The target is sorting nexin-3 (SNX24) from Vairimorpha.

Target sequence: MHLLKEEIIEGYISGSKCVSNSYTVYEIIIVTNIPNMKNHQVIYKRYSEFRDLHEQVKKEIKELPTFPKKKFWKLKEEIIKERILRFNFYIKYLCMLITKKEINEECKERILKFIRK

Starting nanobody, numbered sequentially along the chain: QVQLQESGGGLVQAGGSLRLSCAASGSIFSIGIMGWYRQAPGKEREFVAGIAPSGLPFYADSVKGRFTISRDNAKNTVYLQMNSLKPEDTAVYYCAVQGELVYNPATGSFRYYKYWGQGTQVTVSS

Computed backbone of the complex, before any changes:
Amino acid sequence: MHLLKEEIIEGYISGSKCVSNSYTVYEIIIVTNIPNMKNHQVIYKRYSEFRDLHEQVKKEIKELPTFPKKKFWKLKEEIIKERILRFNFYIKYLCMLITKKEINEECKERILKFIRK
Amino acid sequence: QVQLQESGGGLVQAGGSLRLSCAASGSIFSIGIMGWYRQAPGKEREFVAGIAPSGLPFYADSVKGRFTISRDNAKNTVYLQMNSLKPEDTAVYYCAVQGELVYNPATGSFRYYKYWGQGTQVTVSS
Repeated sequence: MHLLKEEIIEGYISGSKCVSNSYTVYEIIIVTNIPNMKNHQVIYKRYSEFRDLHEQVKKEIKELPTFPKKKFWKLKEEIIKERILRFNFYIKYLCMLITKKEINEECKERILKFIRK
Repeated sequence: QVQLQESGGGLVQAGGSLRLSCAASGSIFSIGIMGWYRQAPGKEREFVAGIAPSGLPFYADSVKGRFTISRDNAKNTVYLQMNSLKPEDTAVYYCAVQGELVYNPATGSFRYYKYWGQGTQVTVSS
């Protein structure tokens, strides 16, 4: 019996942590069957790391979600909640593009490098 | 509110098999990652297996190749097939599902709430 198995990657924000009264990291769960990757991993990324990824991919991905901007007027809790929701959609979208093979190999590797520590 | 009911636990000889079920009922607004955890006496609760919304499974190293997680979305049920059981697998097994996003003001952190079942005992005798 011969089964064809599609390569799938999924990513989700599972929460946030405050690091030493300094900054917030967003917890990302990654589940995948891509060869040479862990099937399940938890990674931590801060806002600036998401910003750097966005800058690396924005030229090559035509329909990106709006990236969250700095907000000085909102409570810290409100900013973090908004970023969780926005980064969750952002990471899910990028993972969907990889799964559906809707981006070139170079852009795919930039996203996977972000996921790899 | 979500209610989880585990079943299928029991006493089994080493090398044997059991199949656990976890039925979810109540107001289920989101189908996220579902999973199984276990807790042996005097030990912390530990992760066993999880399953993503796509159906993609993932496992703790200690159970890989022996345990299989699956889900039936129509029945809101997750299963854990446990083969080649060892005495070290003896524990109370808990089902868990992801719930709502919750803020903890003491830590300044957000985390998804986790609904837990009441547990089912698995005992593996040598």

All structures here are computed, and every effect on binding is judged from those predictions rather than measured.

## Tyrosine in, tyrosine out

What does Ile33→Tyr + Tyr103→Glu do to the starting nanobody, our first reference? The variant is predicted to bind worse. Ile33 in CDR1 originally rests against the target's Tyr12 and Ile29, and Tyr103 in CDR3 against its Glu77. A glutamate facing Glu77 could be repelled, but the variant has no reliable pose to check this against.

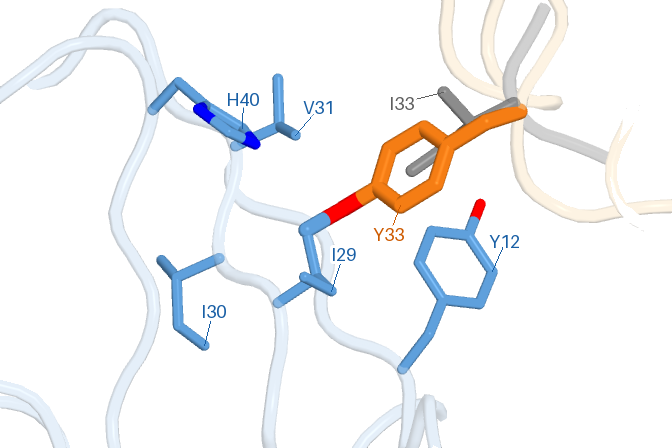
Ile33→Tyr near target Tyr12, Ile29 and Val31, with the old side chain gray, the new one orange and target residues blue. Here and below, any dashes link polar atoms that lie close in one sampled model; the text goes by what most predictions agree on, which may be fewer bonds.

## Reworking CDR3

How does Leu101→Ile + Phe110→Thr + Arg111→Tyr fare? Computed binding goes down. Ile101 extends its contacts from the target's Ile84 to Lys81 and Leu85. Thr110 keeps the backbone pairing with target Ser16, but loses phenylalanine's helix contacts with Glu77, Ile80 and Lys81. Tyr111 gives up the salt bridge to target Glu27. Either loss could contribute.

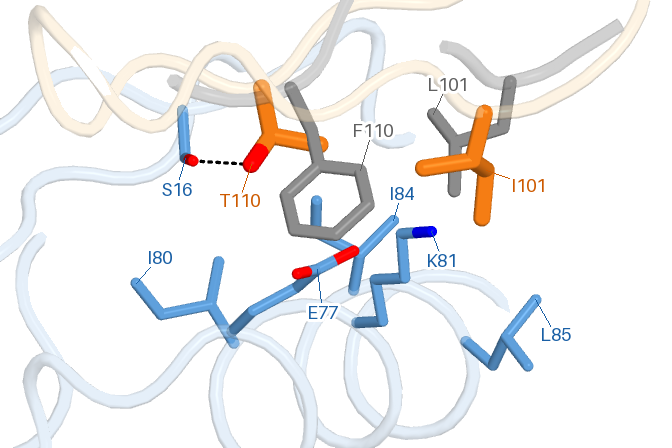
Phe110→Thr and Leu101→Ile beside target Ser16, Lys81 and Ile84.

## A polar residue in CDR2

Can Leu56→Thr be accommodated? The modelled interaction gets weaker. Leucine lies across the target's Val31, Thr32 and Asn33. Threonine trades that coverage for a hydrogen bond to target Glu10, while the binder's Ser54 loses its backbone bond to the same glutamate. This patch seems to prefer a larger nonpolar side chain.

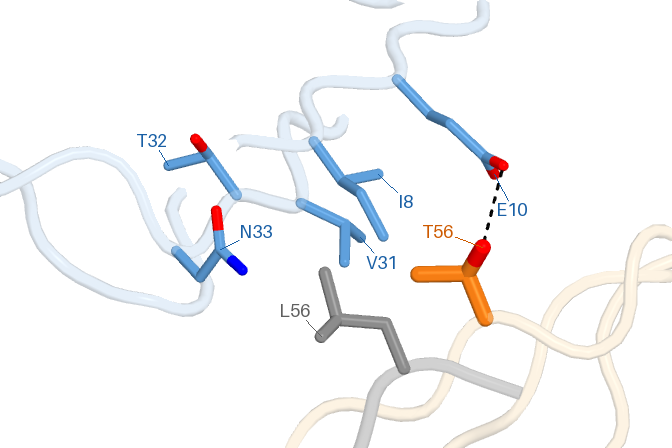
Leu56→Thr near target Glu10, Val31, Thr32 and Asn33.

## A charge at 110

What about Phe110→Arg alone? It is predicted to be deleterious. Arginine forms a salt bridge with target Glu77 and still contacts Ile84, but no longer fits against Ile80 and Lys81. The binder's Ser109 also loses its bond to the target's Ser16 backbone. An exposed ion pair apparently cannot repay these losses.

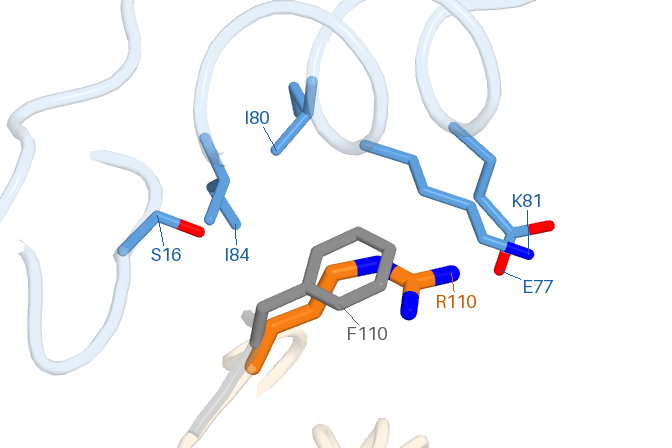
Phe110→Arg among target Ser16, Glu77, Ile80 and Ile84.

## Along the target strand

Does Ser109→Leu + Arg111→Lys + Tyr112→Phe shift the balance in CDR3? Predicted binding stays about the same. Leu109 swaps a hydrogen bond for contact with the target's Ser16 and Lys17, and Lys111 only grazes Glu27, losing the salt bridge. Phe112 spreads over target Tyr12, Ile13 and Ser14, pairing backbones with Ser14. Gains and losses may cancel, so the reference stays.

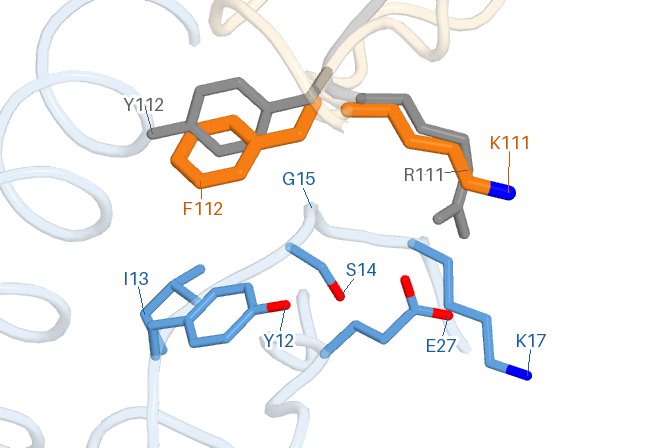
Tyr112→Phe and Arg111→Lys beside target Tyr12, Ser14 and Glu27.

## Nonpolar contacts in two loops

What comes of Phe58→Leu + Leu101→Glu + Phe110→Trp? Computed binding falls sharply, and no dependable pose emerges. In the reference, Phe58 in CDR2 covers the target's Val31 and His40, while Leu101 and Phe110 share its Ile84. A charge beside that isoleucine could be costly, as could resizing the aromatics, but these effects cannot be separated.

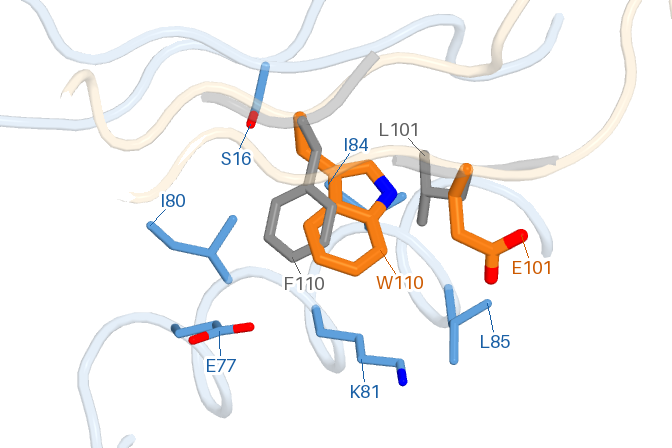
Phe110→Trp and Leu101→Glu near target Ile80, Lys81 and Ile84.

## Positions 53 and 110

Where does Pro53→Lys + Phe110→Thr land? The pair is predicted to be roughly neutral and is not kept. Lys53 in CDR2 leaves the target's Tyr12 and merely brushes Glu10. Thr110 again covers less helix, but the binder's Leu101 now reaches target Lys81, and its Tyr112 reaches Ile84. Neighbours may therefore compensate for a missing ring at 110.

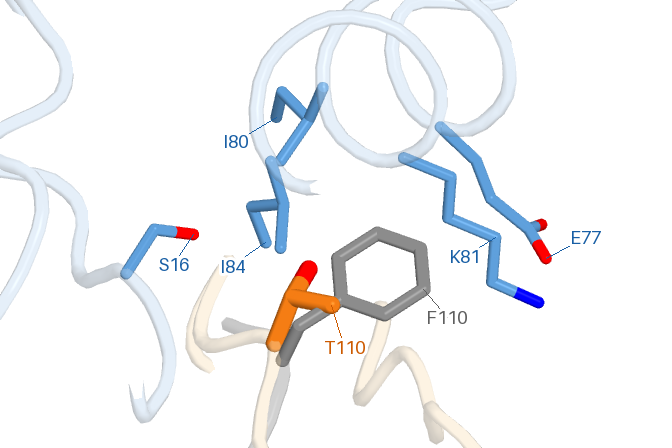
Phe110→Thr beside target Ser16 and Ile84.

## Charges at 56 and 112

How does the interface take Leu56→Arg + Tyr112→Glu? The variant is predicted to bind far worse. Both mutations put a charge where an uncharged side chain meets the target, Leu56 around Val31 and Tyr112 at Ser14. Shielding those charges from water may be expensive, though the pose is too uncertain to tell.

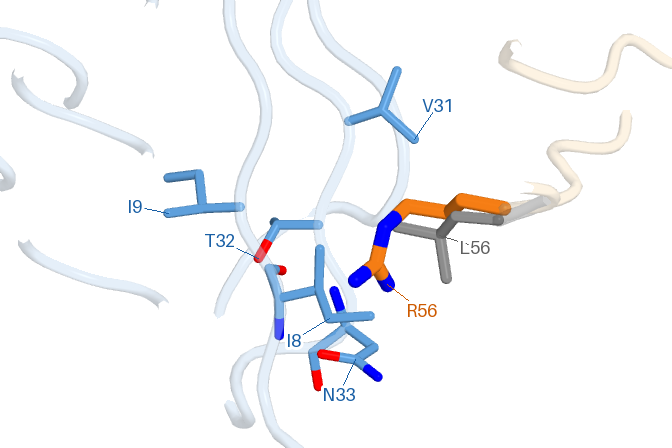
Leu56→Arg near target Ile8, Val31 and Asn33, with the variant overlaid on the reference pose.

## A hydroxyl and an amide

What happens with Phe58→Tyr + Gly108→Asn? The modelled interaction gets stronger, and this variant becomes the reference. Tyr58 keeps the contacts with target Val31 and His40. In CDR3, where glycine hardly met the target, Asn108 hydrogen-bonds to the backbone of its loop residue Leu75. That bond plausibly helps, although the binder's Ile33, Pro53 and Ser109 each lose a contact.

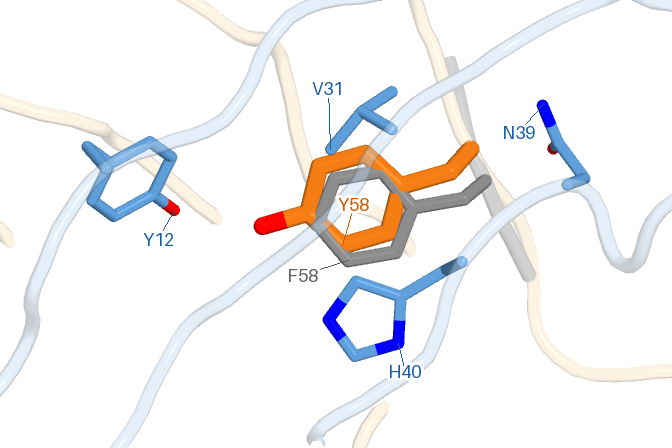
Phe58→Tyr beside target Val31 and His40.

## The CDR2 proline

Does Pro57→Val matter? Computed binding drops. Proline only skims the target's Asn39, and valine makes no lasting contact. The binder's Leu56 slips off target Ile8, while Tyr112 gains a backbone bond to target Ser14. Proline's rigid ring may help by shaping CDR2.

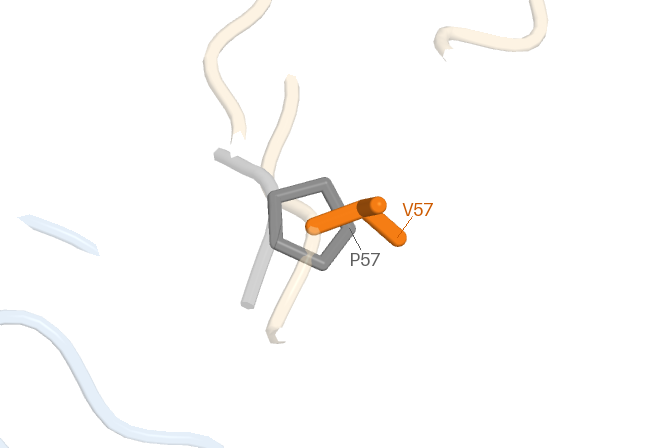
Pro57→Val, with no target residue near enough to be drawn.

## Two conservative swaps

What follows from Tyr58→Phe + Lys114→Arg? The modelled interaction is essentially unchanged, and the reference stands. Either ring at 58 covers the target's Val31 and His40, and neither residue at 114 in CDR3 holds a steady contact. The hydroxyl looks dispensable, which suggests that Asn108 drove the earlier gain.

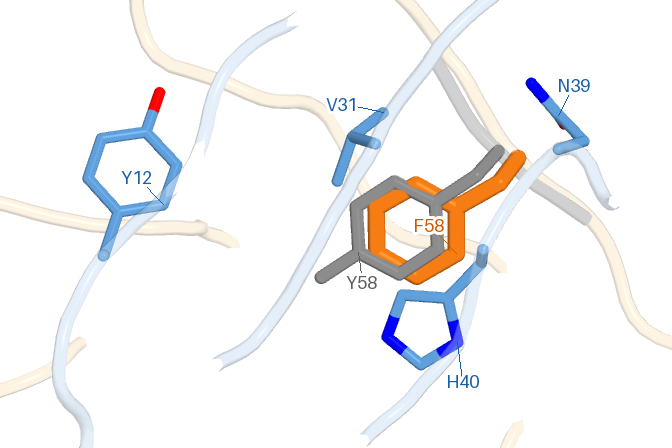
Tyr58→Phe beside target Val31 and His40.

## Histidine and valine

How about Pro57→His + Phe110→Val? This combination is predicted to bind worse. His57, like proline, hardly reaches the target's Asn39. Val110 retains the bonds to target Ser16 and most helix contacts, but loses Glu77. Since replacing Pro57 alone was already unfavourable, valine need not be the cause.

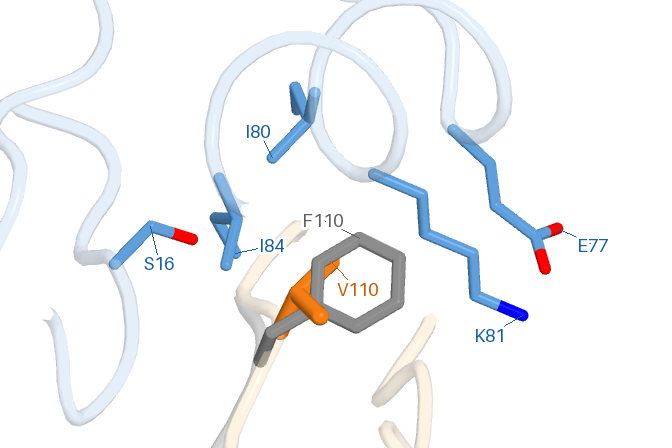
Phe110→Val among target Ser16, Ile80, Lys81 and Ile84.

## Positions 52, 56 and 107

What is the effect of Ala52→Arg + Leu56→Thr + Thr107→Val? The modelled interaction gets much weaker, with no trustworthy pose. In the reference, Ala52 in CDR2 just touches the target's Glu10, and Thr107 in CDR3 its Cys18. Thr56 was unfavourable by itself, and a long, charged arginine at 52 may add to the problem.

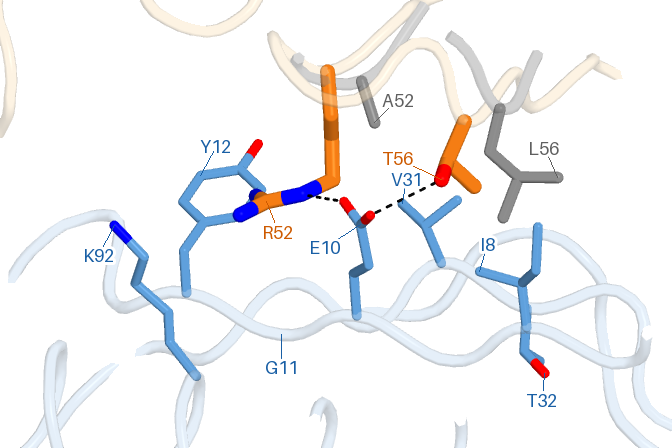
Leu56→Thr and Ala52→Arg near target Glu10, Tyr12 and Val31.

## The base of CDR3

What does Gln98→Arg change? It is predicted to be beneficial and joins the reference. Glutamine only brushes the target's Tyr12, whereas arginine hydrogen-bonds to the backbone of Ile13. Its extra length probably lets it reach a carbonyl on that strand.

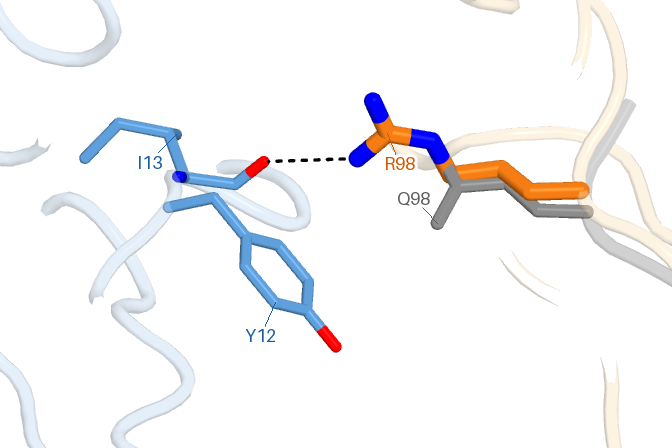
Gln98→Arg beside target Tyr12 and Ile13.

## Serine to asparagine

Is Ser54→Asn in CDR2 an even trade? Computed binding goes down. Asparagine preserves serine's hydrogen bonds to target Glu10. Nearby, the binder's Pro53 gains contact with Glu10 and its Leu56 loses target Asn33. These small shifts do not clearly explain the result.

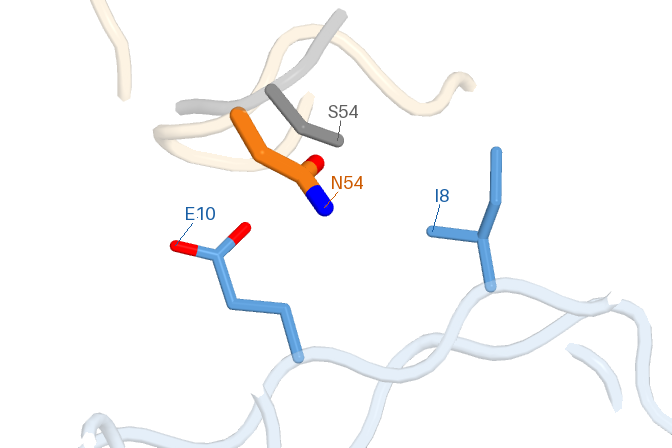
Ser54→Asn near target Ile8 and Glu10.

## Three larger side chains

What does Ala52→Leu + Pro105→Arg + Phe110→Tyr bring? The variant is predicted to bind better and takes over as the reference. Leu52 reaches beyond the target's Val31 to Glu10 and Tyr12. In CDR3, Arg105 forms a salt bridge with target Glu77, where proline had no steady contact. Tyr110 keeps phenylalanine's contacts and adds a hydrogen bond to the Glu77 backbone.

Unlike Phe110→Arg, this engages Glu77 while preserving the helix packing. Any of the three mutations could be responsible for the gain.

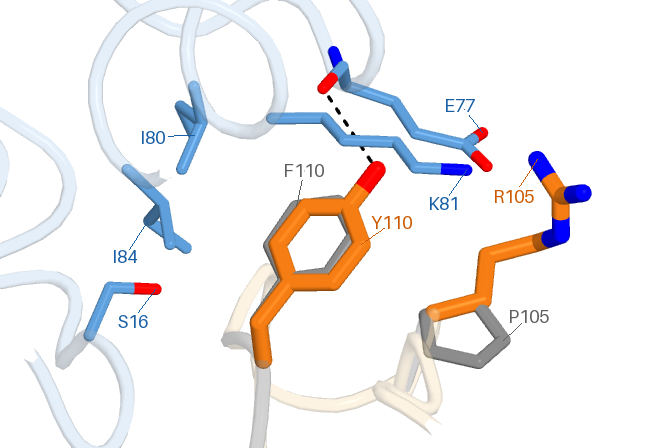
Phe110→Tyr and Pro105→Arg around target Glu77, Ile80 and Lys81.

## Positions 54, 98 and 101

And Ser54→Asn + Arg98→Met + Leu101→Phe? Computed binding drops steeply. Asn54, already unfavourable alone, still bonds to target Glu10. Met98 has no stable contact, though arginine by now only grazes the strand. Phe101 keeps target Ile84 but moves from Lys81 toward Ser14 and Gly15, and the binder's Tyr110 loses its bond to Glu77. The bulkier ring may disturb how CDR3 sits on the helix.

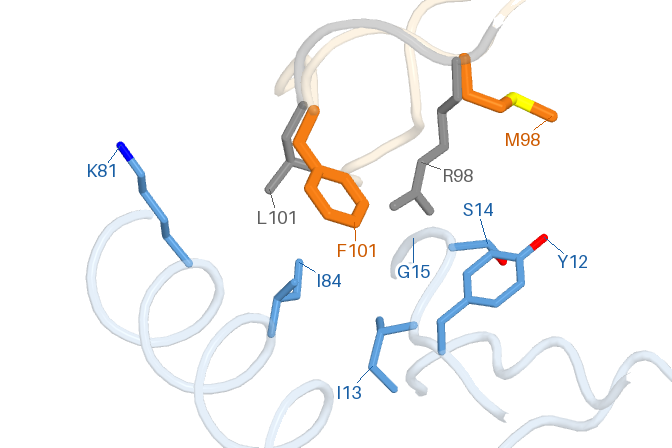
Leu101→Phe and Arg98→Met near target Ile13, Ser14, Lys81 and Ile84.

## What the target wants

The best design carries Ala52→Leu + Phe58→Tyr + Gln98→Arg + Pro105→Arg + Gly108→Asn + Phe110→Tyr. It has a confidently modelled interface and is predicted to bind far better than the starting nanobody.

Final sequence: QVQLQESGGGLVQAGGSLRLSCAASGSIFSIGIMGWYRQAPGKEREFVAGILPSGLPYYADSVKGRFTISRDNAKNTVYLQMNSLKPEDTAVYYCAVRGELVYNRATNSYRYYKYWGQGTQVTVSS

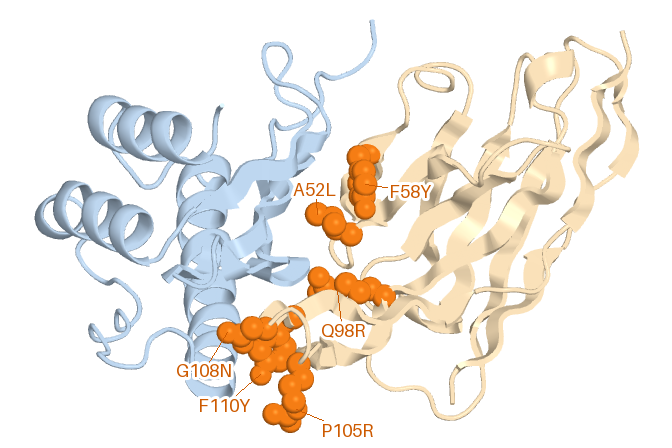
The final complex, with the target pale blue, the binder pale orange and side chains that differ from the start as orange spheres.

In CDR2, the predictions favor nonpolar cover around the target's Val31, from leucines at 52 and 56 and either aromatic ring tried at 58. They also favor a small serine at 54, bonding to target Glu10, and proline at 57.

In CDR3, position 110 pairs backbones with target Ser16. The best design uses tyrosine there to cover the helix from Glu77 to Ile84, supported by Leu101, although threonine was tolerated in one combination. Polar side chains fit around this core: Asn108 bonds to the target's Leu75 backbone, Arg105 and Arg111 pair with its Glu77 and Glu27, and Arg98 can reach its Ile13 backbone.

The predictions argue against threonine at 56, asparagine at 54, replacing Pro57 and putting arginine at 110. Glutamate at 101, 103 or 112 is also suspect, though each was tried only alongside other mutations. Overall, they favor new hydrogen bonds and salt bridges that leave the nonpolar core in place.